Minibinder design against the restriction alleviation protein Lar

The target is the restriction alleviation protein Lar from Mucilaginibacter, or possibly one domain of it. The site combines an N-terminal loop with residues from strands, other loops and a helix.

Target sequence: MAEPIQIQPNIHCEPCKECGARPVIAQNRKGFMVTCPTSKKHYATAPGLVNIDEWNRFNKKSPLLTSNPYNSKAS

The binder is an 87-residue minibinder that meets the site with its first and second helices.

Starting binder sequence: SEKEIEREERRMAKLLVEALVILLKLIVKNNADKPAEEIVKGIRAQADPFINPAKQYKSPKVREEAIRAIREEADKMADEVIAAANQ

Predicted complex (target, then binder):
Amino acid sequence: MAEPIQIQPNIHCEPCKECGARPVIAQNRKGFMVTCPTSKKHYATAPGLVNIDEWNRFNKKSPLLTSNPYNSKAS
Amino acid sequence: SEKEIEREERRMAKLLVEALVILLKLIVKNNADKPAEEIVKGIRAQADPFINPAKQYKSPKVREEAIRAIREEADKMADEVIAAANQ
């Protein structure tokens, strides 16, 4: 039985925005996804070449402010 | 057919090896300030989980070639790191 490919700790990966899990690499017929091991409903990169940068861009938290006016109300 | 399976598995194996190389380059880039021994350990540790998917290919020739390529890429990257440290 094939398991997802673990990503060594010395590669920087943002935690999953939904649950905080470290991403894993999954393969299908279309290629590879950097994906959340917790749920298939959480973000995964588009199938293809491994793209850690895309995963990190989506899951990176805003460092200082939530500057979107709608989101400031949700505080 | 067996030819169609082999063709598809060769395509997937190329992607698997390319995925490994991408991760190995990230290990070297992200740890350039670390001792070579630590970088090499990370390279070898990252290659290990790539062996399992390669073992799942149904074509024996593709399986053997993929496993060999995974090991060769990890060894090549490790050797390059060691050589750079000995400069």

All structures and binding effects described here are computed predictions, and none was measured at the bench. Each variant is made from, and compared with, the parent sequence, meaning the best design up to that point.

Variant 1. In the binder's first helix, Ala19 changes to Ile and Asn30 to Leu. Ala19 rests against target Phe32 and Val50, while Asn30 only grazes target Asn10, Ile11 and His12. Predicted binding is greatly reduced, and the parent sequence stays. Ile19 adds target Leu49 and binder Met12 reaches target Phe32, while Leu30 remains peripheral. Crowding at position 19 is plausible, but neither substitution is isolated.

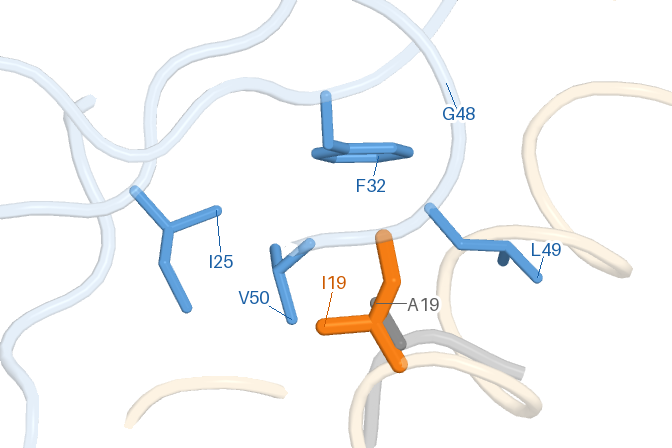
Binder Ala19 to Ile near target Phe32, Leu49 and Val50, with the old side chain gray, the new one orange and target residues blue. Each close-up shows one of several predicted models, with close polar atoms joined by dashes; the text goes by what most predictions agree on, which may be fewer bonds.

Variant 2. The substitution is Pro53 to Tyr in the binder's second helix, where the proline contacts target Ile5. This variant is expected to be a stronger binder and becomes the parent sequence. Tyr53 keeps that contact, adds target Ala2, Gln27 and Phe32, and hydrogen-bonds to Gln27. Binder Gln56 also meets target Ala2. The gain may come from the new hydrogen bond, or from relieving the helix of a proline.

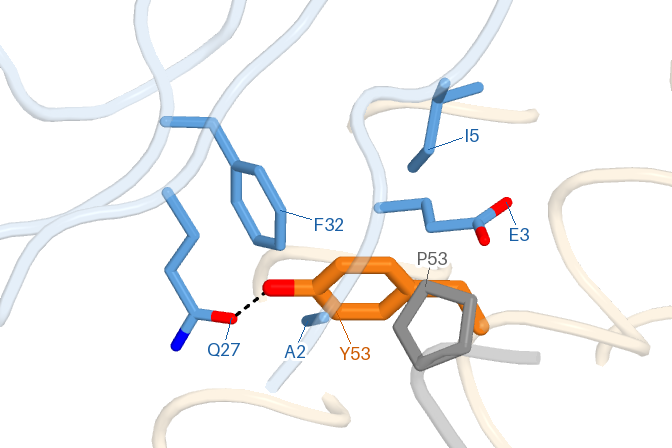
Binder Pro53 to Tyr, with target Ala2, Ile5, Gln27 and Phe32.

Variant 3. Binder Leu23 to Phe, in the first helix, is paired with Phe50 to Met, in the second. Leu23 sits among target Ile11, Ile25 and Ile52, and Phe50 lies against target Ile5. Computed binding goes down sharply, so both are discarded. Phe23 adds target Val50 and Met50 still meets target Ile5, but binder Pro49 loses its contact with Ile5. The ring may fit poorly among the isoleucines, or flexible methionine may be a poor replacement for phenylalanine.

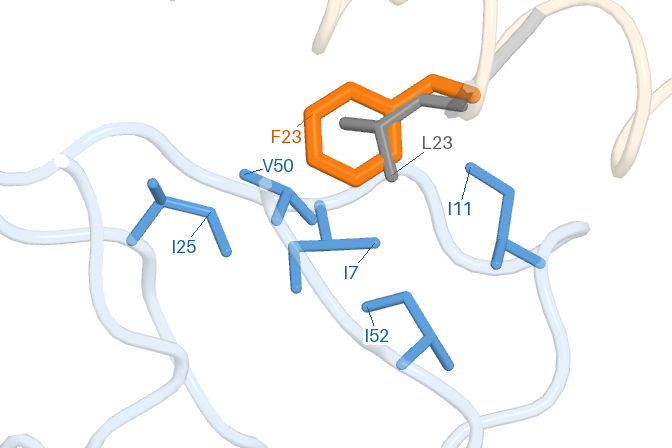
Binder Leu23 to Phe, with target Ile11, Ile25, Val50 and Ile52.

Variant 4. Gln46 changes to Ser in the binder's second helix. The glutamine hydrogen-bonds to the backbone of target Gln6 and Gln8 and lies against Gln8. The substitution is predicted to diminish binding greatly and is dropped. Ser46 hardly reaches Gln8, binder Ala45 loses its hold on that residue, and binder Pro49 leaves target Ile5. Serine is probably too short for the bonds that keep this target loop beside the helix.

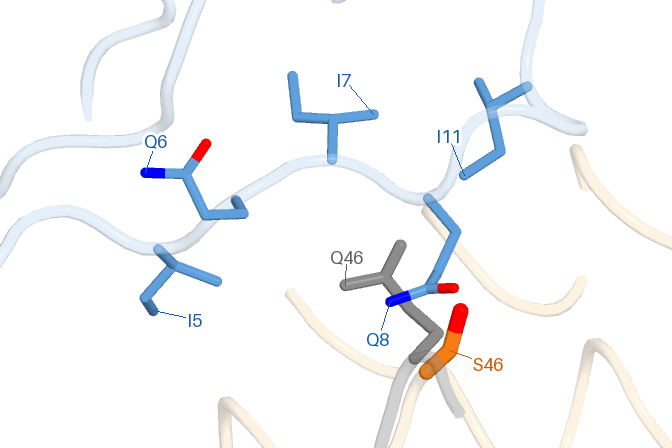
Binder Gln46 to Ser, with target Ile5, Gln6 and Gln8.

Variant 5. Met12, which touches target Gln27 and Gly31 from the binder's first helix, changes to Leu. This is expected to hurt, and the parent sequence keeps methionine. Leu12 retains Gln27 but loses Gly31, suggesting that the longer, unbranched side chain follows the target's strands more closely.

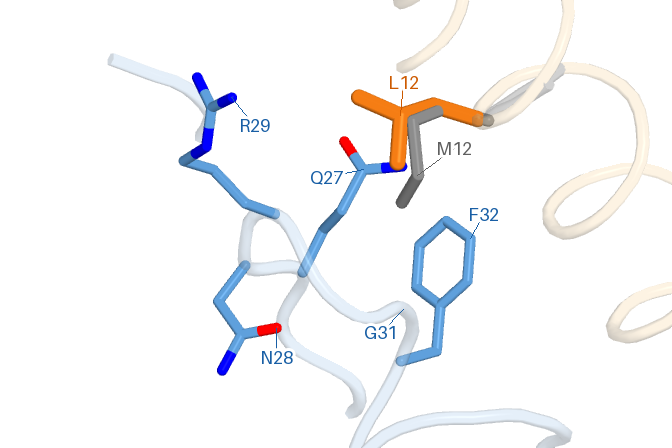
Binder Met12 to Leu, with target Gln27, Gly31 and Phe32.

Variant 6. The binder takes Leu26 to Gln, in the first helix, and Tyr53 to His. Leu26 contacts target Ile11 and Ile52, while Tyr53 spans target Ala2, Ile5, Gln27 and Phe32. Predicted binding is reduced, and neither is kept. Gln26 loses Ile52, and His53 retains only Ile5 and the Gln27 hydrogen bond, although binder Asn30 gains a bond to the backbone of target His12. A polar amide beside the isoleucines is a likely cost, but histidine may contribute.

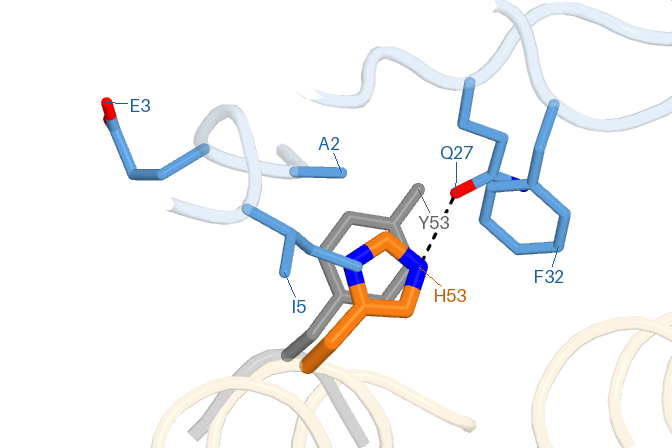
Binder Tyr53 to His, with target Ala2, Ile5, Gln27 and Phe32.

Variant 7. Binder Arg11 to Leu accompanies Tyr53 to Asn. Arg11, in the first helix, hydrogen-bonds to the backbone of target Arg29, and Tyr53 bonds to target Gln27 amid its ring contacts. Predicted binding is essentially unchanged, so the parent sequence stands. Leu11 has no lasting target contact, while Asn53 touches target Ile5 and bonds to the backbone of target Glu3. Unless the effects offset each other, neither the arginine nor the ring seems essential.

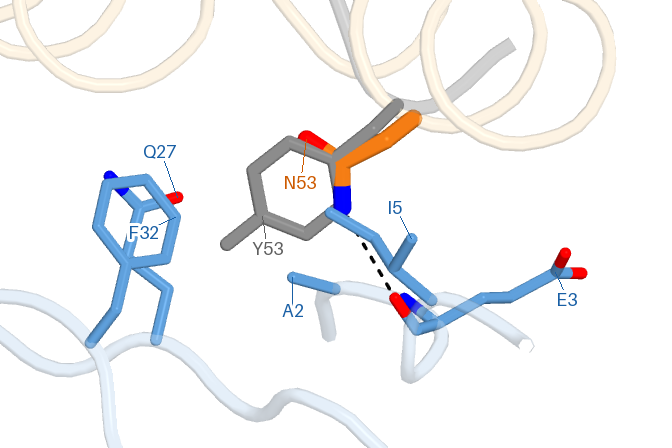
Binder Tyr53 to Asn, with target Glu3, Ile5 and Gln27.

Variant 8. Binder Ala19, which contacts target Val50 in the current parent sequence, changes to Leu. The variant is expected to be a weaker binder and is set aside. Leu19 meets target Ile25 and Phe32 in place of Val50. Together with variant 1, this suggests that a small residue here lets the first helix sit properly on the hydrophobic surface.

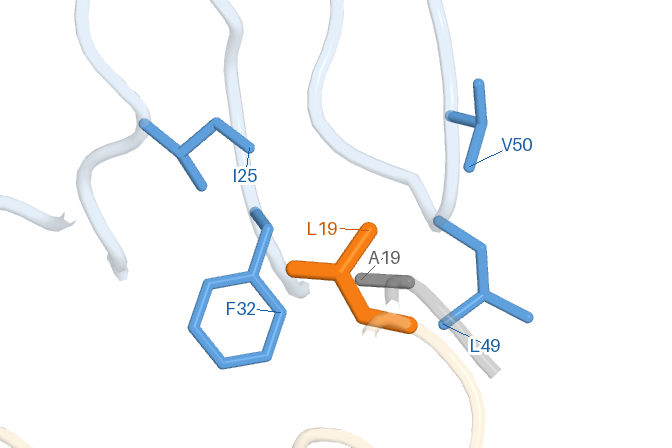
Binder Ala19 to Leu, with target Ile25, Phe32 and Val50.

Variant 9. The binder substitutions are Leu23 to Val and, in the second helix, Pro49 to Ile. Leu23 contacts target Ile11, Ile25 and Ile52, and Pro49 touches target Ile5. Computed binding goes down, and neither is carried forward. Val23 only skims the target, and Ile49 shifts to target Gln6 and Gln8. Binder Asn30 gains a bond to target His12, but other contacts lapse, including binder Ala45's bond to Gln8. Valine may be too short to reach the isoleucines, though its effect is not isolated.

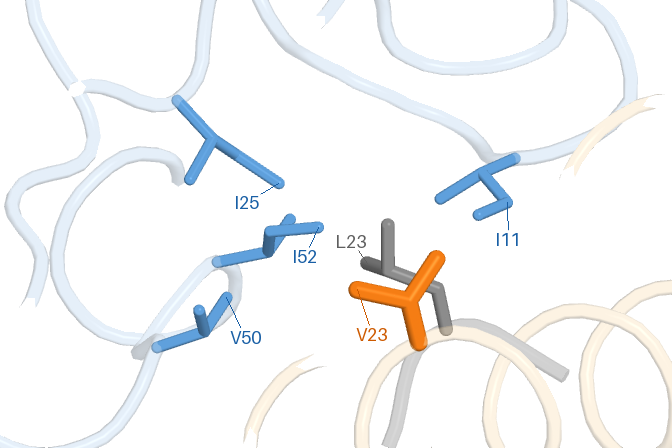
Binder Leu23 to Val, with target Ile11, Ile25, Val50 and Ile52.

Variant 10. Leu16, which lies against target Phe32 from the binder's first helix, changes to Phe. This is expected to hurt badly, and leucine stays. Phe16 keeps Phe32 and adds target Ile5, but binder Arg11 loses its bond to target Arg29 and binder Leu23 loses target Ile52. Losses on both sides of the substitution suggest that the ring displaces the helix.

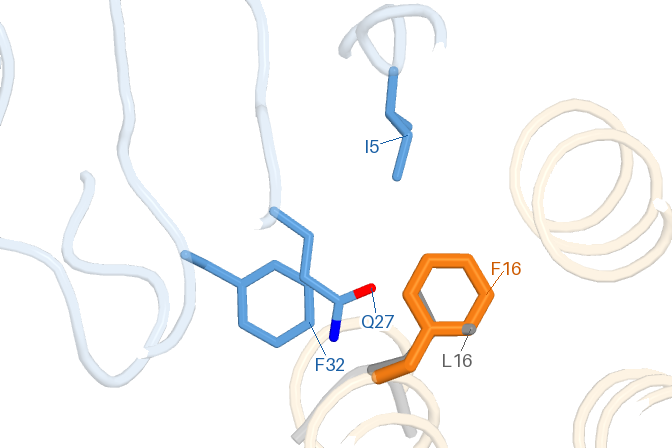
Binder Leu16 to Phe, with target Ile5, Gln27 and Phe32.

Variant 11. The binder's first helix takes Leu16 to Trp and Glu18 to Ile. The old residues touch target Phe32 and Leu49, respectively. The pair is predicted to diminish binding and is not adopted. Trp16 contacts target Ile5, Ile25, Gln27 and Phe32 and hydrogen-bonds to Gln27, while Ile18 scarcely meets Leu49. Binder Arg11, Tyr53 and Gln56 each give up a contact. Bulk at position 16 may again disturb its neighbors, though the change at 18 could also matter.

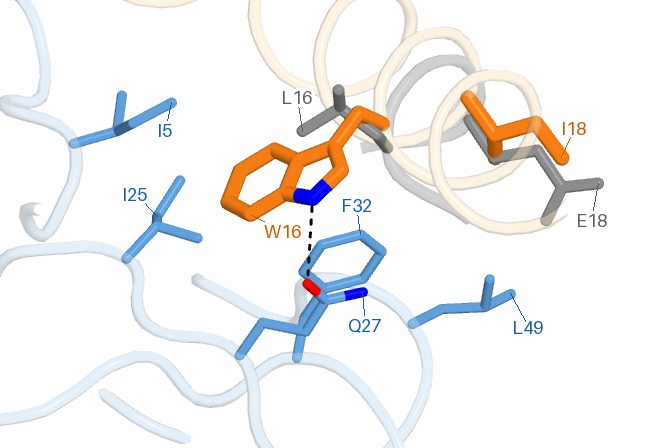
Binder Leu16 to Trp and Glu18 to Ile, with target Ile5, Ile25, Gln27, Phe32 and Leu49.

Variant 12. Binder Tyr53, which contacts target Ala2, Ile5 and Phe32 and bonds to target Gln27, changes to Gln. Computed binding holds about level, and the parent sequence keeps tyrosine. Gln53 touches Ile5 and bonds to the backbone of target Glu3, while binder Ala45 loses its bond to target Gln8. As with asparagine, an amide with a different hydrogen-bond partner appears able to stand in for the ring.

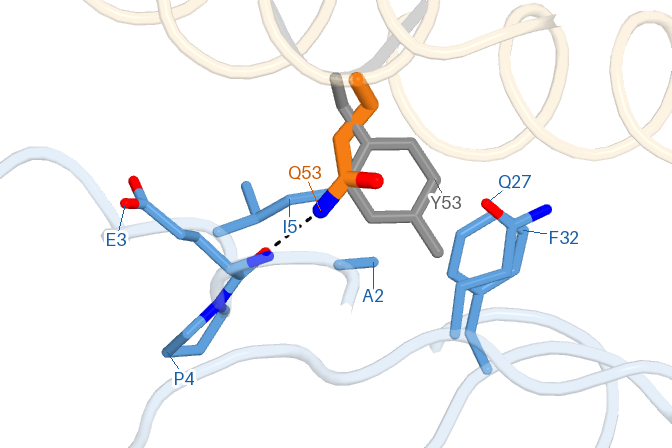
Binder Tyr53 to Gln, with target Glu3, Ile5 and Gln27.

Variant 13. Binder Glu18, which rests against target Leu49, changes to Asp. Predicted binding is reduced, so glutamate remains. Asp18 makes no persistent contact with the target. Since the charge is the same, the loss probably reflects length, with glutamate's extra methylene letting it reach the leucine.

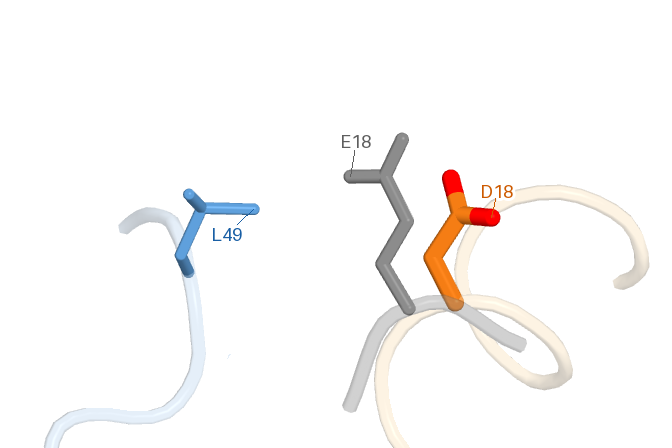
Binder Glu18 to Asp, with target Leu49.

Variant 14. Binder Asn30, at the fringe of target Asn10, Ile11 and His12, changes to Met. The substitution is expected to make little difference and is not kept. Met30 settles against Ile11 and His12, while binder Arg11 loses its bond to target Arg29. The changes may cancel, or added contact at this edge may be worth little.

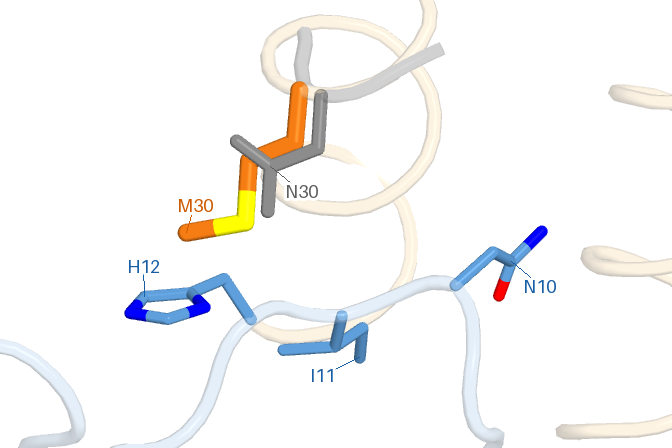
Binder Asn30 to Met, with target Asn10, Ile11 and His12.

Variant 15. Ala45 changes to Leu in the binder's second helix. The alanine touches target Gln8 and hydrogen-bonds to it through its own backbone. The substitution is predicted to boost binding and enters the parent sequence. Leu45 still lies against Gln8, without the hydrogen bond. A larger side chain may cover the glutamine better, but the contacts alone do not explain the gain.

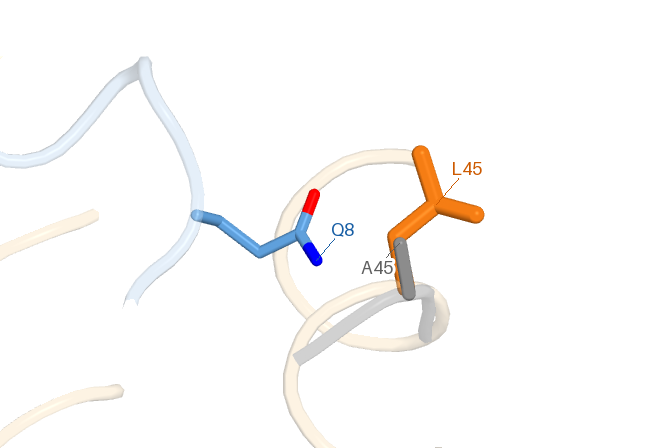
Binder Ala45 to Leu, with target Gln8.

Variant 16. Binder Ile27 to Met, in the first helix, is combined with Tyr53 to Glu. Ile27 contacts target Asn10 and Ile11, while Tyr53 touches target Ala2, Ile5 and Phe32 and bonds to target Gln27. Computed binding goes up, and both are carried forward. Met27 additionally reaches target Gln8, and Glu53 keeps only the Gln27 bond. Binder Leu15 gains target Leu49, and binder Asn30 bonds to the backbone of target His12. Methionine's reach may help while a polar contact suffices at 53, but neither substitution can be credited alone.

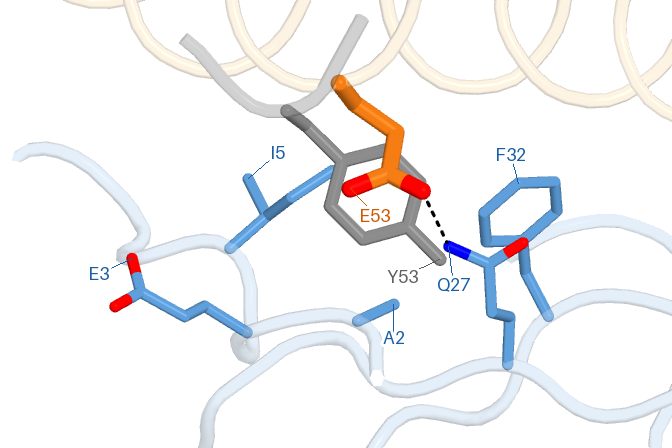
Binder Tyr53 to Glu, with target Ala2, Ile5, Gln27 and Phe32.

The best design overall is variant 16, which differs from the start by Ile27 to Met, Ala45 to Leu and Pro53 to Glu. It is expected to be a much stronger binder than the starting design, and its interface is modelled with confidence.

Final binder sequence: SEKEIEREERRMAKLLVEALVILLKLMVKNNADKPAEEIVKGIRLQADPFINEAKQYKSPKVREEAIRAIREEADKMADEVIAAANQ

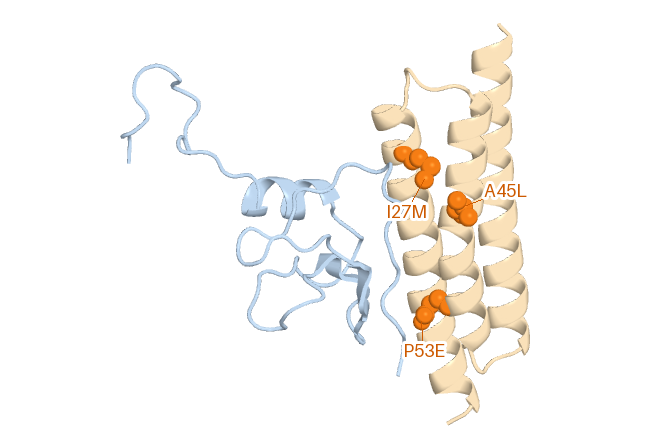
The final complex, with the target pale blue, the binder pale orange and side chains that differ from the start as orange spheres.

The predictions favor a first helix whose side chains match the target's hydrophobic surface in size. Binder Met12 reaches target Gln27 and Gly31, binder Leu16 meets target Phe32, and binder Glu18 extends to target Leu49. A small binder Ala19 faces target Val50, and binder Leu23 and Leu26 cover target Ile11 and Ile52.

Along the target's N-terminal loop, the predictions favor binder Gln46 for its hydrogen bonds to the backbone and Leu45 beside target Gln8, with binder Pro49 and Phe50 retained against target Ile5. Binder position 53 accepts several hydrogen-bonding side chains and need not be aromatic. Glutamate there and methionine at 27 are supported only as a pair.

The predictions argue against extra bulk at binder positions 16 and 19, even when it adds contacts, and against shorter side chains at 12, 18 and 46. Resizing binder Leu23 or making Leu26 polar also looks best avoided, although that evidence comes only from paired substitutions.